# Side chains at the interface of a SoxA minibinder

Our starting design is a 66-residue minibinder that rests its first and third helices against bacterial SoxA, a subunit of L-cysteine S-thiosulfotransferase. All structures and binding outcomes here are computed estimates, and none has been measured.

Target sequence: MIQAFGSLAISFFLFTHSALADSRQSGYQLLSPTNQAMQNDMNLNPALFAVMDGEALWQEKSQANGKSCASCHGDVKQSMRGVFATYPKIMHQKLQNMEGQINACRTRHQHLPAFAYESKPMLALSTLIALQSRGLPIQAAPLGDVKKEYESGKNLYFQRIGQLNLSCAQCHDDRAGLKLGGSVIPQAHPTGYPIYRIEWQGMGSLQRRLRNCLSGVRAQTYAYGSNELIQIELYLMHRANGMIIESPGIRP

Starting binder sequence: MGKDYTGDEIIDVIIELLKKVDKDLSKADRVEVAHKLIQKYKDKNGVSDSSAAKLRGLADFVIDFI

Computed backbone of the complex, before any changes:
């Protein structure tokens, strides 16, 4: 008399449980069909020029010691496959993003000065490396390894700052999908960085976009490569964990 | 005919105008006062219709935070 309910309820709940939809959307879903096609086909993507410059830099030998990126890493398509999707992470007891690791290798192994963040060669190399994770899922560093850094980034994401007294969350969590100045507010998943931004007529890093937002709320901006920006990047990559890398992205 | 404002100018104008809005008013009344202040600013400074629309949009967006 009591057994008939369990079989139907279990089957119905198992189907709903298995059908968990990912509600996360990258800025790709906000693009026009033309810009989507441009992002999807690397032959149409203006970031191709940065990739080509990155390929040249990958082979370029240091005048200090004759070593190139390729001297240690070989073919970038094999050695860097999926690597970008794991950053930021702890490298030599320090939280590093991809740009920081590029410079660490450049100074330590090529005996050359660091590239400035947002410089053409830094964007070229980071775009080349990011392309090798395109189509692969973000594999954020395990929280056990980065707990303190993750919590710092989370605190920064929710902190109300600047003369507008806004946090990242008040736009990107609370008002995602609404318009501001004619543009739809994205959920802020960093799946497409480095991007080619049509407004900039050039490449830009996630940190450039973060600094634009900080300036936009009239907050004092953190320096490129600062712990604060890398901690925010870590937090954002964790929020986007399992989402597919789309780099290099197109943005308007 | 009017002057087009940059995004930075839009932000800076809104910050100064919303200081004048009584925070104890209801949201609807704060928006109404903000829009009146923006219209007065537009008329005084010759702001374009496009830029005035951007000022109103930003005010609506930030009125609950400032």
């Amino acid at each position: 008399m009591i057994q008939a309910f369990g079989s139907l309820a279990i089957s119905f709940f198992l189907f709903t449980h298995s059908a968990l939809a990912d509600s996360r959307q990258s800025g790709y879903q906000l693009l026009s069909p033309t810009n989507q096609a441009m992002q999807n086909d690397m032959n149409l993507n203006p970031a191709l020029f940065a990739v080509m410059d990155g390929e040249a830099l990958w082979q370029e030998k240091s005048q200090a010691n004759g070593k190139s990126c390729a001297s240690c890493h070989g073919d970038v398509k094999q050695s860097m496959r999926g690597v970008f999707a794991t950053y930021p992470k702890i490298m030599h007891q320090k939280l590093q993003n991809m740009e920081g690791q590029i410079n660490a290798c450049r100074t330590r192994h090529q005996h050359l000065p660091a590239f400035a963040y947002e410089s053409k060669p830094m964007l070229a190399l980071s775009t080349l490396i990011a392309l090798q994770s395109r189509g692969l899922p973000i594999q954020a560093a395990p929280l056990g390894d980065v707990k303190k850094e993750y919590e710092s980034g989370k605190n920064l994401y929710f902190q109300r700052i600047g003369q507008l007294n806004l946090s990242c969350a008040q736009c990107h969590d609370d008002r995602a999908g609404l318009k501001l100045g004619g543009s739809v507010i994205p959920q802020a998943h960093p799946t497409g960085y480095p991007i080619y931004r049509i407004e900039w007529q050039g490449m830009g890093s996630l940190q450039r976009r973060l600094r634009n937002c900080l300036s936009g709320v009239r907050a004092q901006t953190y320096a490129y490569g600062s712990n604060e920006l890398i901690q925010i990047e870590l937090y954002l990559m964790h929020r986007a964990n399992g989402m597919i890398i789309e780099s290099p992205g197109i943005r308007p | 005919m009017g002057k087009d404002y940059t995004g930075d100018e839009i932000i800076d104008v809104i910050i100064e105008l919303l200081k004048k809005v009584d925070k104890d008013l209801s949201k609807a009344d704060r928006v109404e006062v903000a829009h009146k202040l923006i219209q007065k600013y537009k008329d005084k400074n010759g702001v374009s219709d496009s830029s005035a629309a951007k000022l109103r949009g930003l005010a609506d967006f930030v009125i609950d935070f400032i």

On the binder's first helix, Asp8 and Asp12 form salt bridges with target Arg218. Binder Ile11 lies against target Gly216 and Arg218, and Ile15 against target Gln163, Leu164 and Arg218. On the third helix, Phe61 sits among target Cys171, Arg175, Leu180 and Ile185. Binder Phe65 covers target Leu166, Gln170 and Arg175, while its backbone hydrogen-bonds to Arg160. The binder's last residue, Ile66, leans on target Leu164.

## 1. I66N

What verdict would you give I66N for binding the target?

Result: Favourable; predicted binding goes up, and this variant becomes the running best.

Where isoleucine only rests on target Leu164, asparagine hydrogen-bonds to that residue's backbone and to target Arg160 and Asn165. An amide can both donate and accept hydrogen bonds, which probably suits this polar loop. Elsewhere, binder Asp64 gains a salt bridge with target Arg175, while binder Lys54 and Phe61 reach target Gly181 and Leu166, respectively.

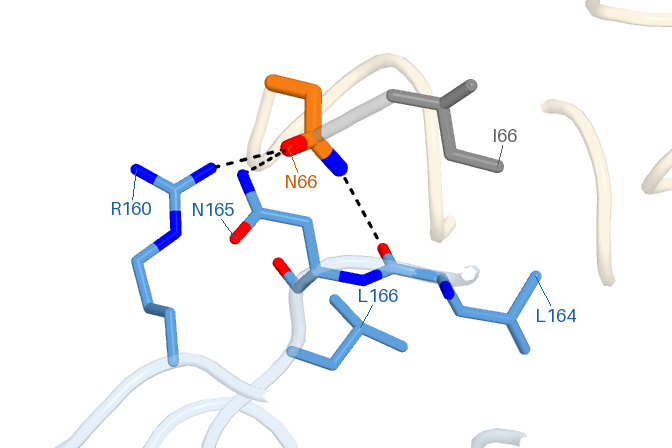
I66N, with the old binder laid onto the new pose, showing the old side chain in gray, the new in orange and target Arg160, Leu164, Asn165 and Leu166 in blue. Each close-up shows one of several predicted models, with close polar atoms joined by dashes; the description keeps to bonds found in a majority of the models.

## 2. K54P/L58V

Is it true, as my colleague thinks, that K54P/L58V binds more poorly than the running best?

Result: Yes, predicted binding is far poorer.

In the running best, binder Lys54 meets target Gly181, and Leu58 grazes target Leu180. The variant cannot be placed reliably, so its contacts are unknown. Proline lacks a backbone amide hydrogen and may disrupt the third helix, though its effect is not separated from valine's.

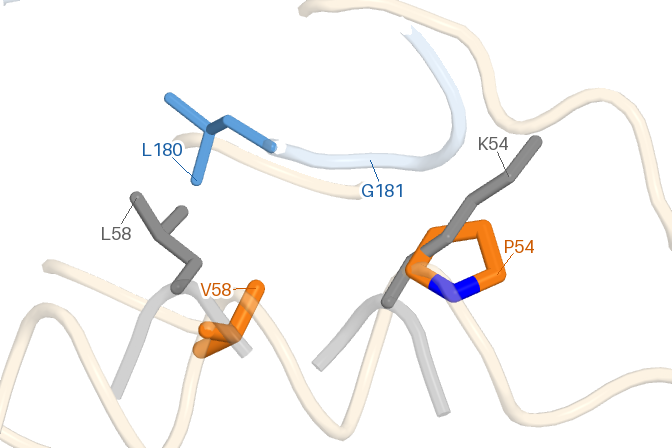
K54P/L58V laid onto the earlier design's pose, beside target Leu180 and Gly181.

## 3. V62Y/N66Q

V62Y/N66Q: keep or toss, binding-wise?

Result: Toss; computed binding worsens greatly.

Beforehand, binder Val62 rests on target Leu164, and Asn66 hydrogen-bonds to the surrounding loop. Afterward, no trustworthy arrangement emerges. Glutamine may carry its amide too far out, or tyrosine may crowd the loop, but this pair cannot tell us which.

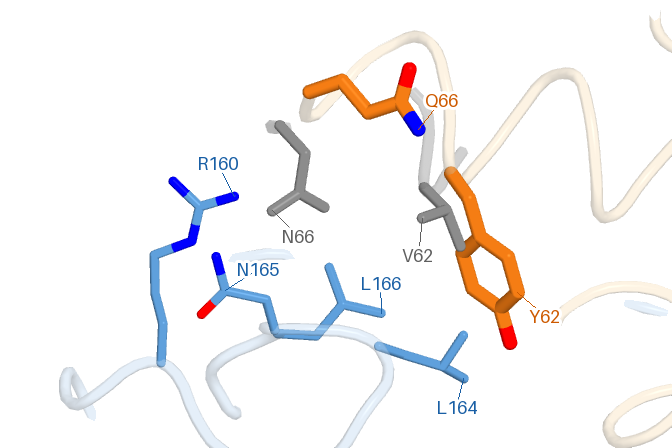
V62Y/N66Q with target Arg160, Leu164, Asn165 and Leu166.

## 4. D64Q/N66S

Would you expect D64Q/N66S to keep, gain or lose binding?

Result: It is predicted to lose a great deal.

The binder shifts. Its Gln64 only brushes target Arg175, where aspartate makes a salt bridge, and its Ser66 scarcely reaches target Arg160, leaving none of asparagine's hydrogen bonds. The missing charge and the shorter side chain could both contribute.

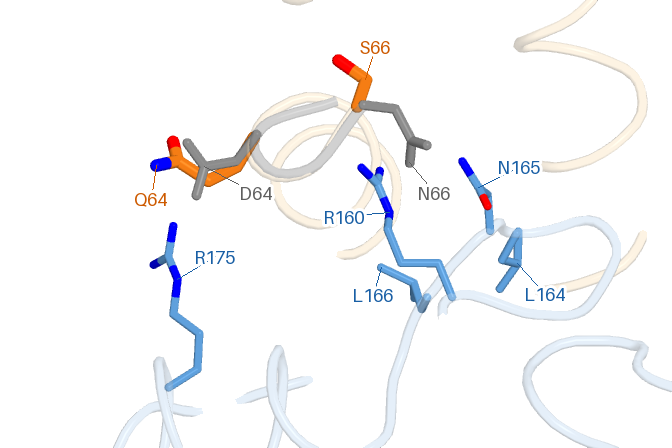
D64Q/N66S with target Arg160, Leu164, Asn165 and Arg175.

## 5. I11T/K40E

How would you judge I11T/K40E for binding?

Result: Neutral; predicted binding is about flat, and the running best still carries only I66N.

The pose moves, so binder Thr11 lies against target Arg175 instead of Gly216 and Arg218, and binder Lys54 leaves target Gly181. The new contact may offset those lost. Position 40, on the binder's second helix, makes no lasting contact with either side chain.

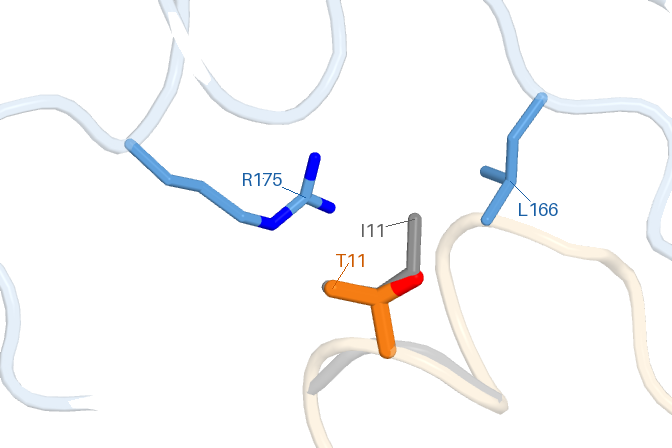
I11T, with the old binder laid onto the new pose, beside target Leu166 and Arg175.

## 6. F65Y

My colleague suspects that F65Y weakens binding. Do you agree?

Result: The prediction sides with my colleague; binding is weaker.

Binder Tyr65 retains the backbone hydrogen bond to target Arg160 and the packing against Leu166 and Gln170. It now hydrogen-bonds to target Asp174, but gives up phenylalanine's packing there and on Arg175. Binder Phe61 also loses target Leu180. The added hydroxyl apparently does not repay the lost packing.

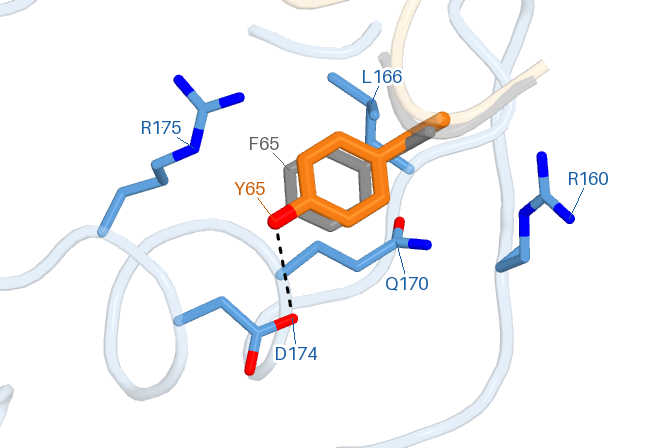
F65Y with target Arg160, Leu166, Gln170, Asp174 and Arg175.

## 7. I11Q/K54N

Should we keep or toss I11Q/K54N?

Result: Toss; modelled binding worsens sharply.

The substitutions replace binder Ile11, which lies on target Gly216 and Arg218, and binder Lys54, which meets target Gly181. A long polar glutamine may be a poor stand-in for compact, branched isoleucine. Without a dependable model of the complex, however, contacts cannot explain the loss or divide the blame.

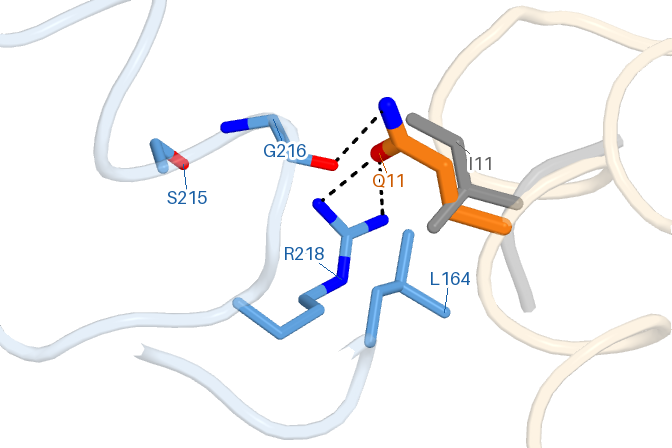
I11Q with target Leu164, Ser215, Gly216 and Arg218.

## 8. L58V/V62Y

Is L58V/V62Y likely to keep, gain or lose binding?

Result: It is expected to lose binding.

Binder position 58 still only skims target Leu180, and Tyr62 rests on target Leu164 as valine does. Binder Ile11 trades target Gly216 for Leu164. These modest changes offer no clear explanation. Both substitutions appear in earlier variants that lack a reliable pose, which suggests that their partners there, K54P and N66Q, add to the damage.

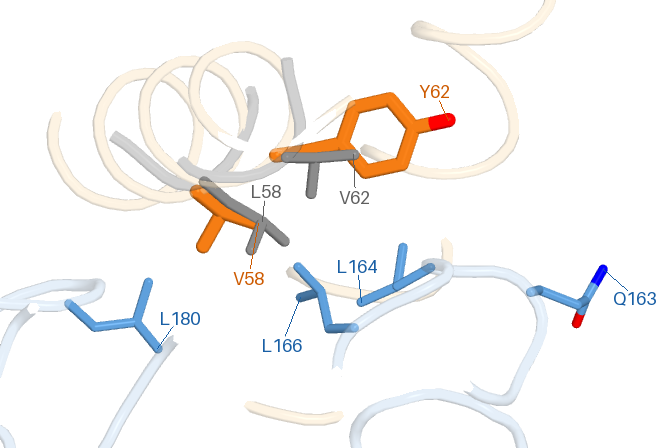
L58V/V62Y with target Gln163, Leu164, Leu166 and Leu180.

## 9. D64S/F65L

What is your verdict on D64S/F65L?

Result: Favourable; computed binding goes up, and both substitutions join I66N in the running best.

Binder Ser64 holds target Arg175 by a hydrogen bond in place of the salt bridge. Binder Leu65 loses the ring's contact with target Asp174 but still covers Leu166, Gln170 and Arg175, and its backbone now bonds to Gln170 as well as Arg160. Binder Lys54 and Phe61 let go of target Gly181 and Leu166. The smaller leucine may let the backbone settle closer, although neither substitution is tested alone.

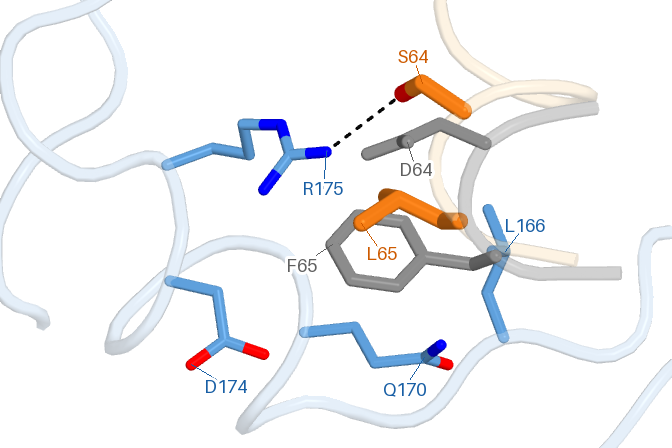
D64S/F65L with target Leu166, Gln170, Asp174 and Arg175.

## 10. I15V/S64D

Does I15V/S64D bind more poorly than the running best, as my colleague believes?

Result: No, it is predicted to bind more strongly. The running best now carries I15V/F65L/I66N.

Binder Val15 stays against target Gln163 and Leu164 but no longer reaches Arg218. Restoring binder Asp64 turns the hydrogen bond with target Arg175 back into a salt bridge. That charge pairing is a plausible source of the gain, but the trimmed side chain may matter too.

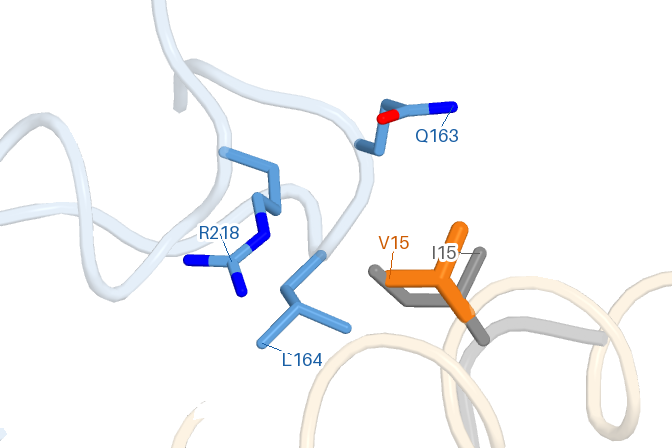
I15V with target Gln163, Leu164 and Arg218.

## 11. D12P

D12P: keep or toss, as far as binding goes?

Result: Toss; predicted binding falls steeply.

Binder Pro12 touches target Arg218 but cannot replace aspartate's salt bridge, and binder Asp8 loses its bridge to the same arginine. Proline may also distort the first helix, so both charge and backbone shape could be responsible.

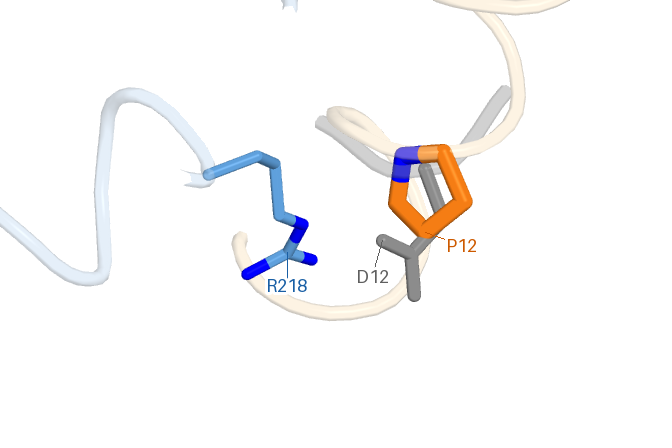
D12P with target Arg218.

## 12. N66W

Can you tell me whether N66W should keep, gain or lose binding?

Result: It is predicted to lose binding.

Binder Trp66 still hydrogen-bonds to the backbone of target Leu164, and holds Arg160 through its own backbone, but the bond to target Asn165 disappears. Binder Ile11 also loses target Gly216. A bulky indole seems unable to match the small amide's fit to this loop.

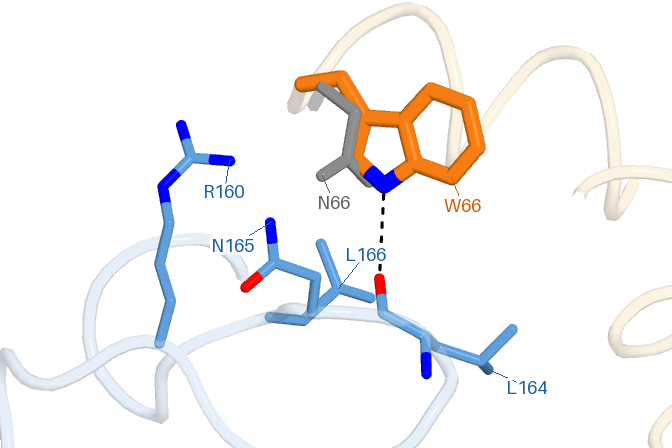
N66W with target Arg160, Leu164, Asn165 and Leu166.

## 13. F61V

What verdict does F61V deserve for binding?

Result: Neutral; modelled binding is roughly flat, and the running best retains Phe61.

Binder Val61 keeps contact with target Arg175 and Leu180 while losing Cys171 and Ile185. The ring's extra reach apparently adds little, a reminder that a side chain with many neighbours need not depend on them all.

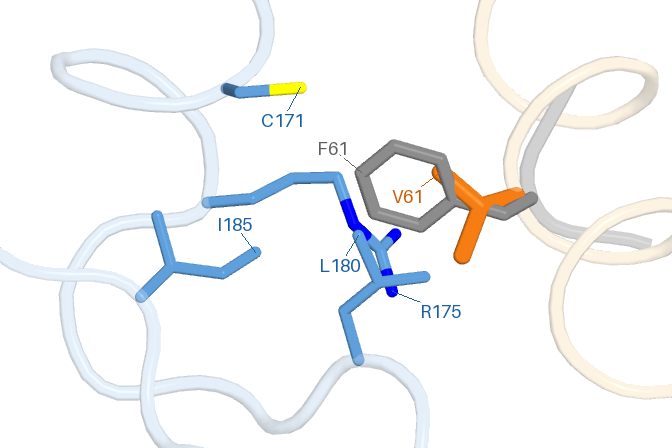
F61V with target Cys171, Arg175, Leu180 and Ile185.

## 14. V62L/L65H

My colleague expects V62L/L65H to bind more poorly. What is your opinion?

Result: The prediction agrees, and by a wide margin.

The binder adopts a different pose. Its position 62 moves from target Leu164 to Leu180. Binder His65 has none of leucine's packing or backbone hydrogen bonds, and makes only faint contact with target Arg209, Asn212 and Cys213. Either the polar ring or the larger residue at 62 could unsettle the original fit.

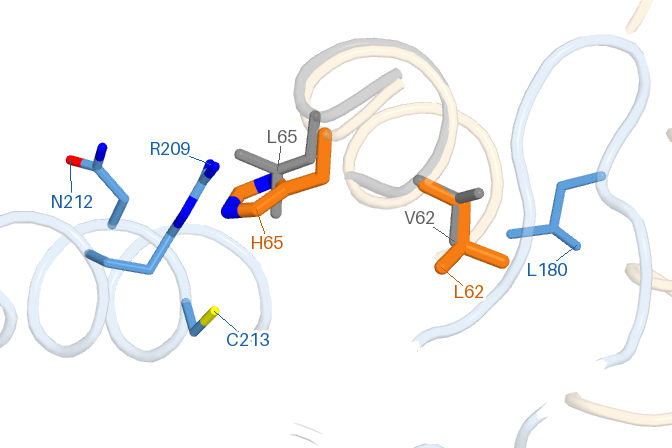
V62L/L65H, with the old binder laid onto the new pose, beside target Leu180, Arg209, Asn212 and Cys213.

## 15. L65E

Would you keep or toss L65E?

Result: Toss; computed binding is much worse.

Binder Glu65 preserves the backbone hydrogen bonds, adding another bond to target Gln170 and a salt bridge with Arg175. Yet it also brings negative charge close to target Asp174. Meanwhile, binder Phe61 exchanges target Ile185 for Leu166. Repulsion and the cost of stripping water from a carboxylate probably outweigh the new attractions.

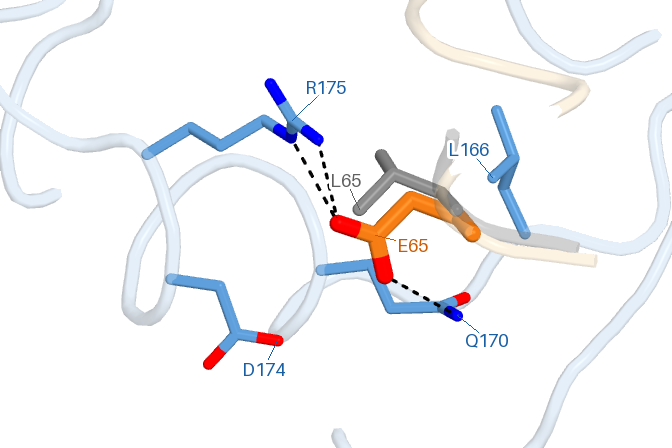
L65E with target Leu166, Gln170, Asp174 and Arg175.

## 16. I11H

Do you expect I11H to keep, gain or lose binding?

Result: It loses binding in the prediction.

Binder His11 stays against target Gly216 and hydrogen-bonds to its backbone, but lacks isoleucine's packing on Arg218. Threonine also loses that packing, with no evident cost in its shifted pose, so a compact, branched shape may matter more than any single contact.

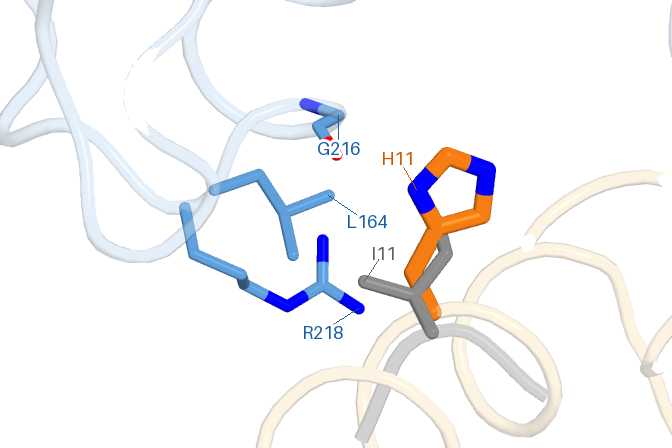
I11H with target Leu164, Gly216 and Arg218.

## What SoxA wants from a binder

The best design overall is variant 10, which carries I15V/F65L/I66N. Its interface is modelled with confidence, and it is predicted to bind far better than the start.

Final binder sequence: MGKDYTGDEIIDVIVELLKKVDKDLSKADRVEVAHKLIQKYKDKNGVSDSSAAKLRGLADFVIDLN

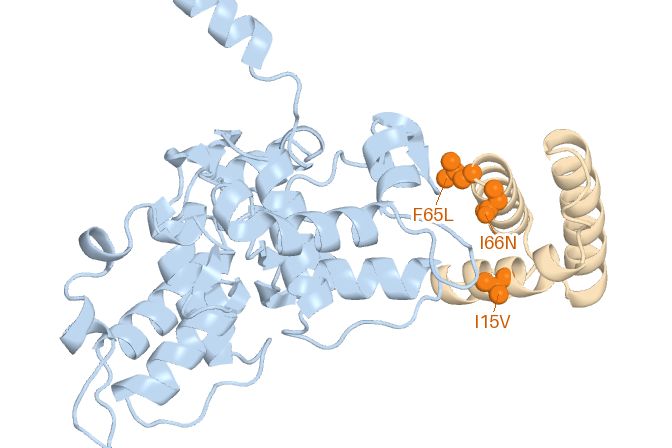
The whole final complex, with the target in pale blue, the binder in pale orange and the side chains changed by I15V/F65L/I66N as orange spheres.

At the binder's C-terminal end, the predictions favour asparagine at 66, hydrogen-bonding to target Arg160, Asn165 and the Leu164 backbone. This is the only gain traced to a single substitution. Beside it they favour a nonpolar residue at 65, leucine in the best design, and aspartate at 64 facing target Arg175. Binder position 61 accepts either phenylalanine or valine.

On the first helix, they favour binder Asp8 and Asp12 paired with target Arg218, and a compact, branched side chain at 11. Valines at binder positions 15 and 62 supply small nonpolar surfaces against target Leu164.

The predictions argue against proline in the contacting helices, glutamate or tyrosine at 65, tryptophan at 66 and histidine at 11. Larger residues at 62 also fare poorly, though always alongside another substitution. On this target, an added hydrogen bond or salt bridge seems to help only when the surrounding packing and charges suit it.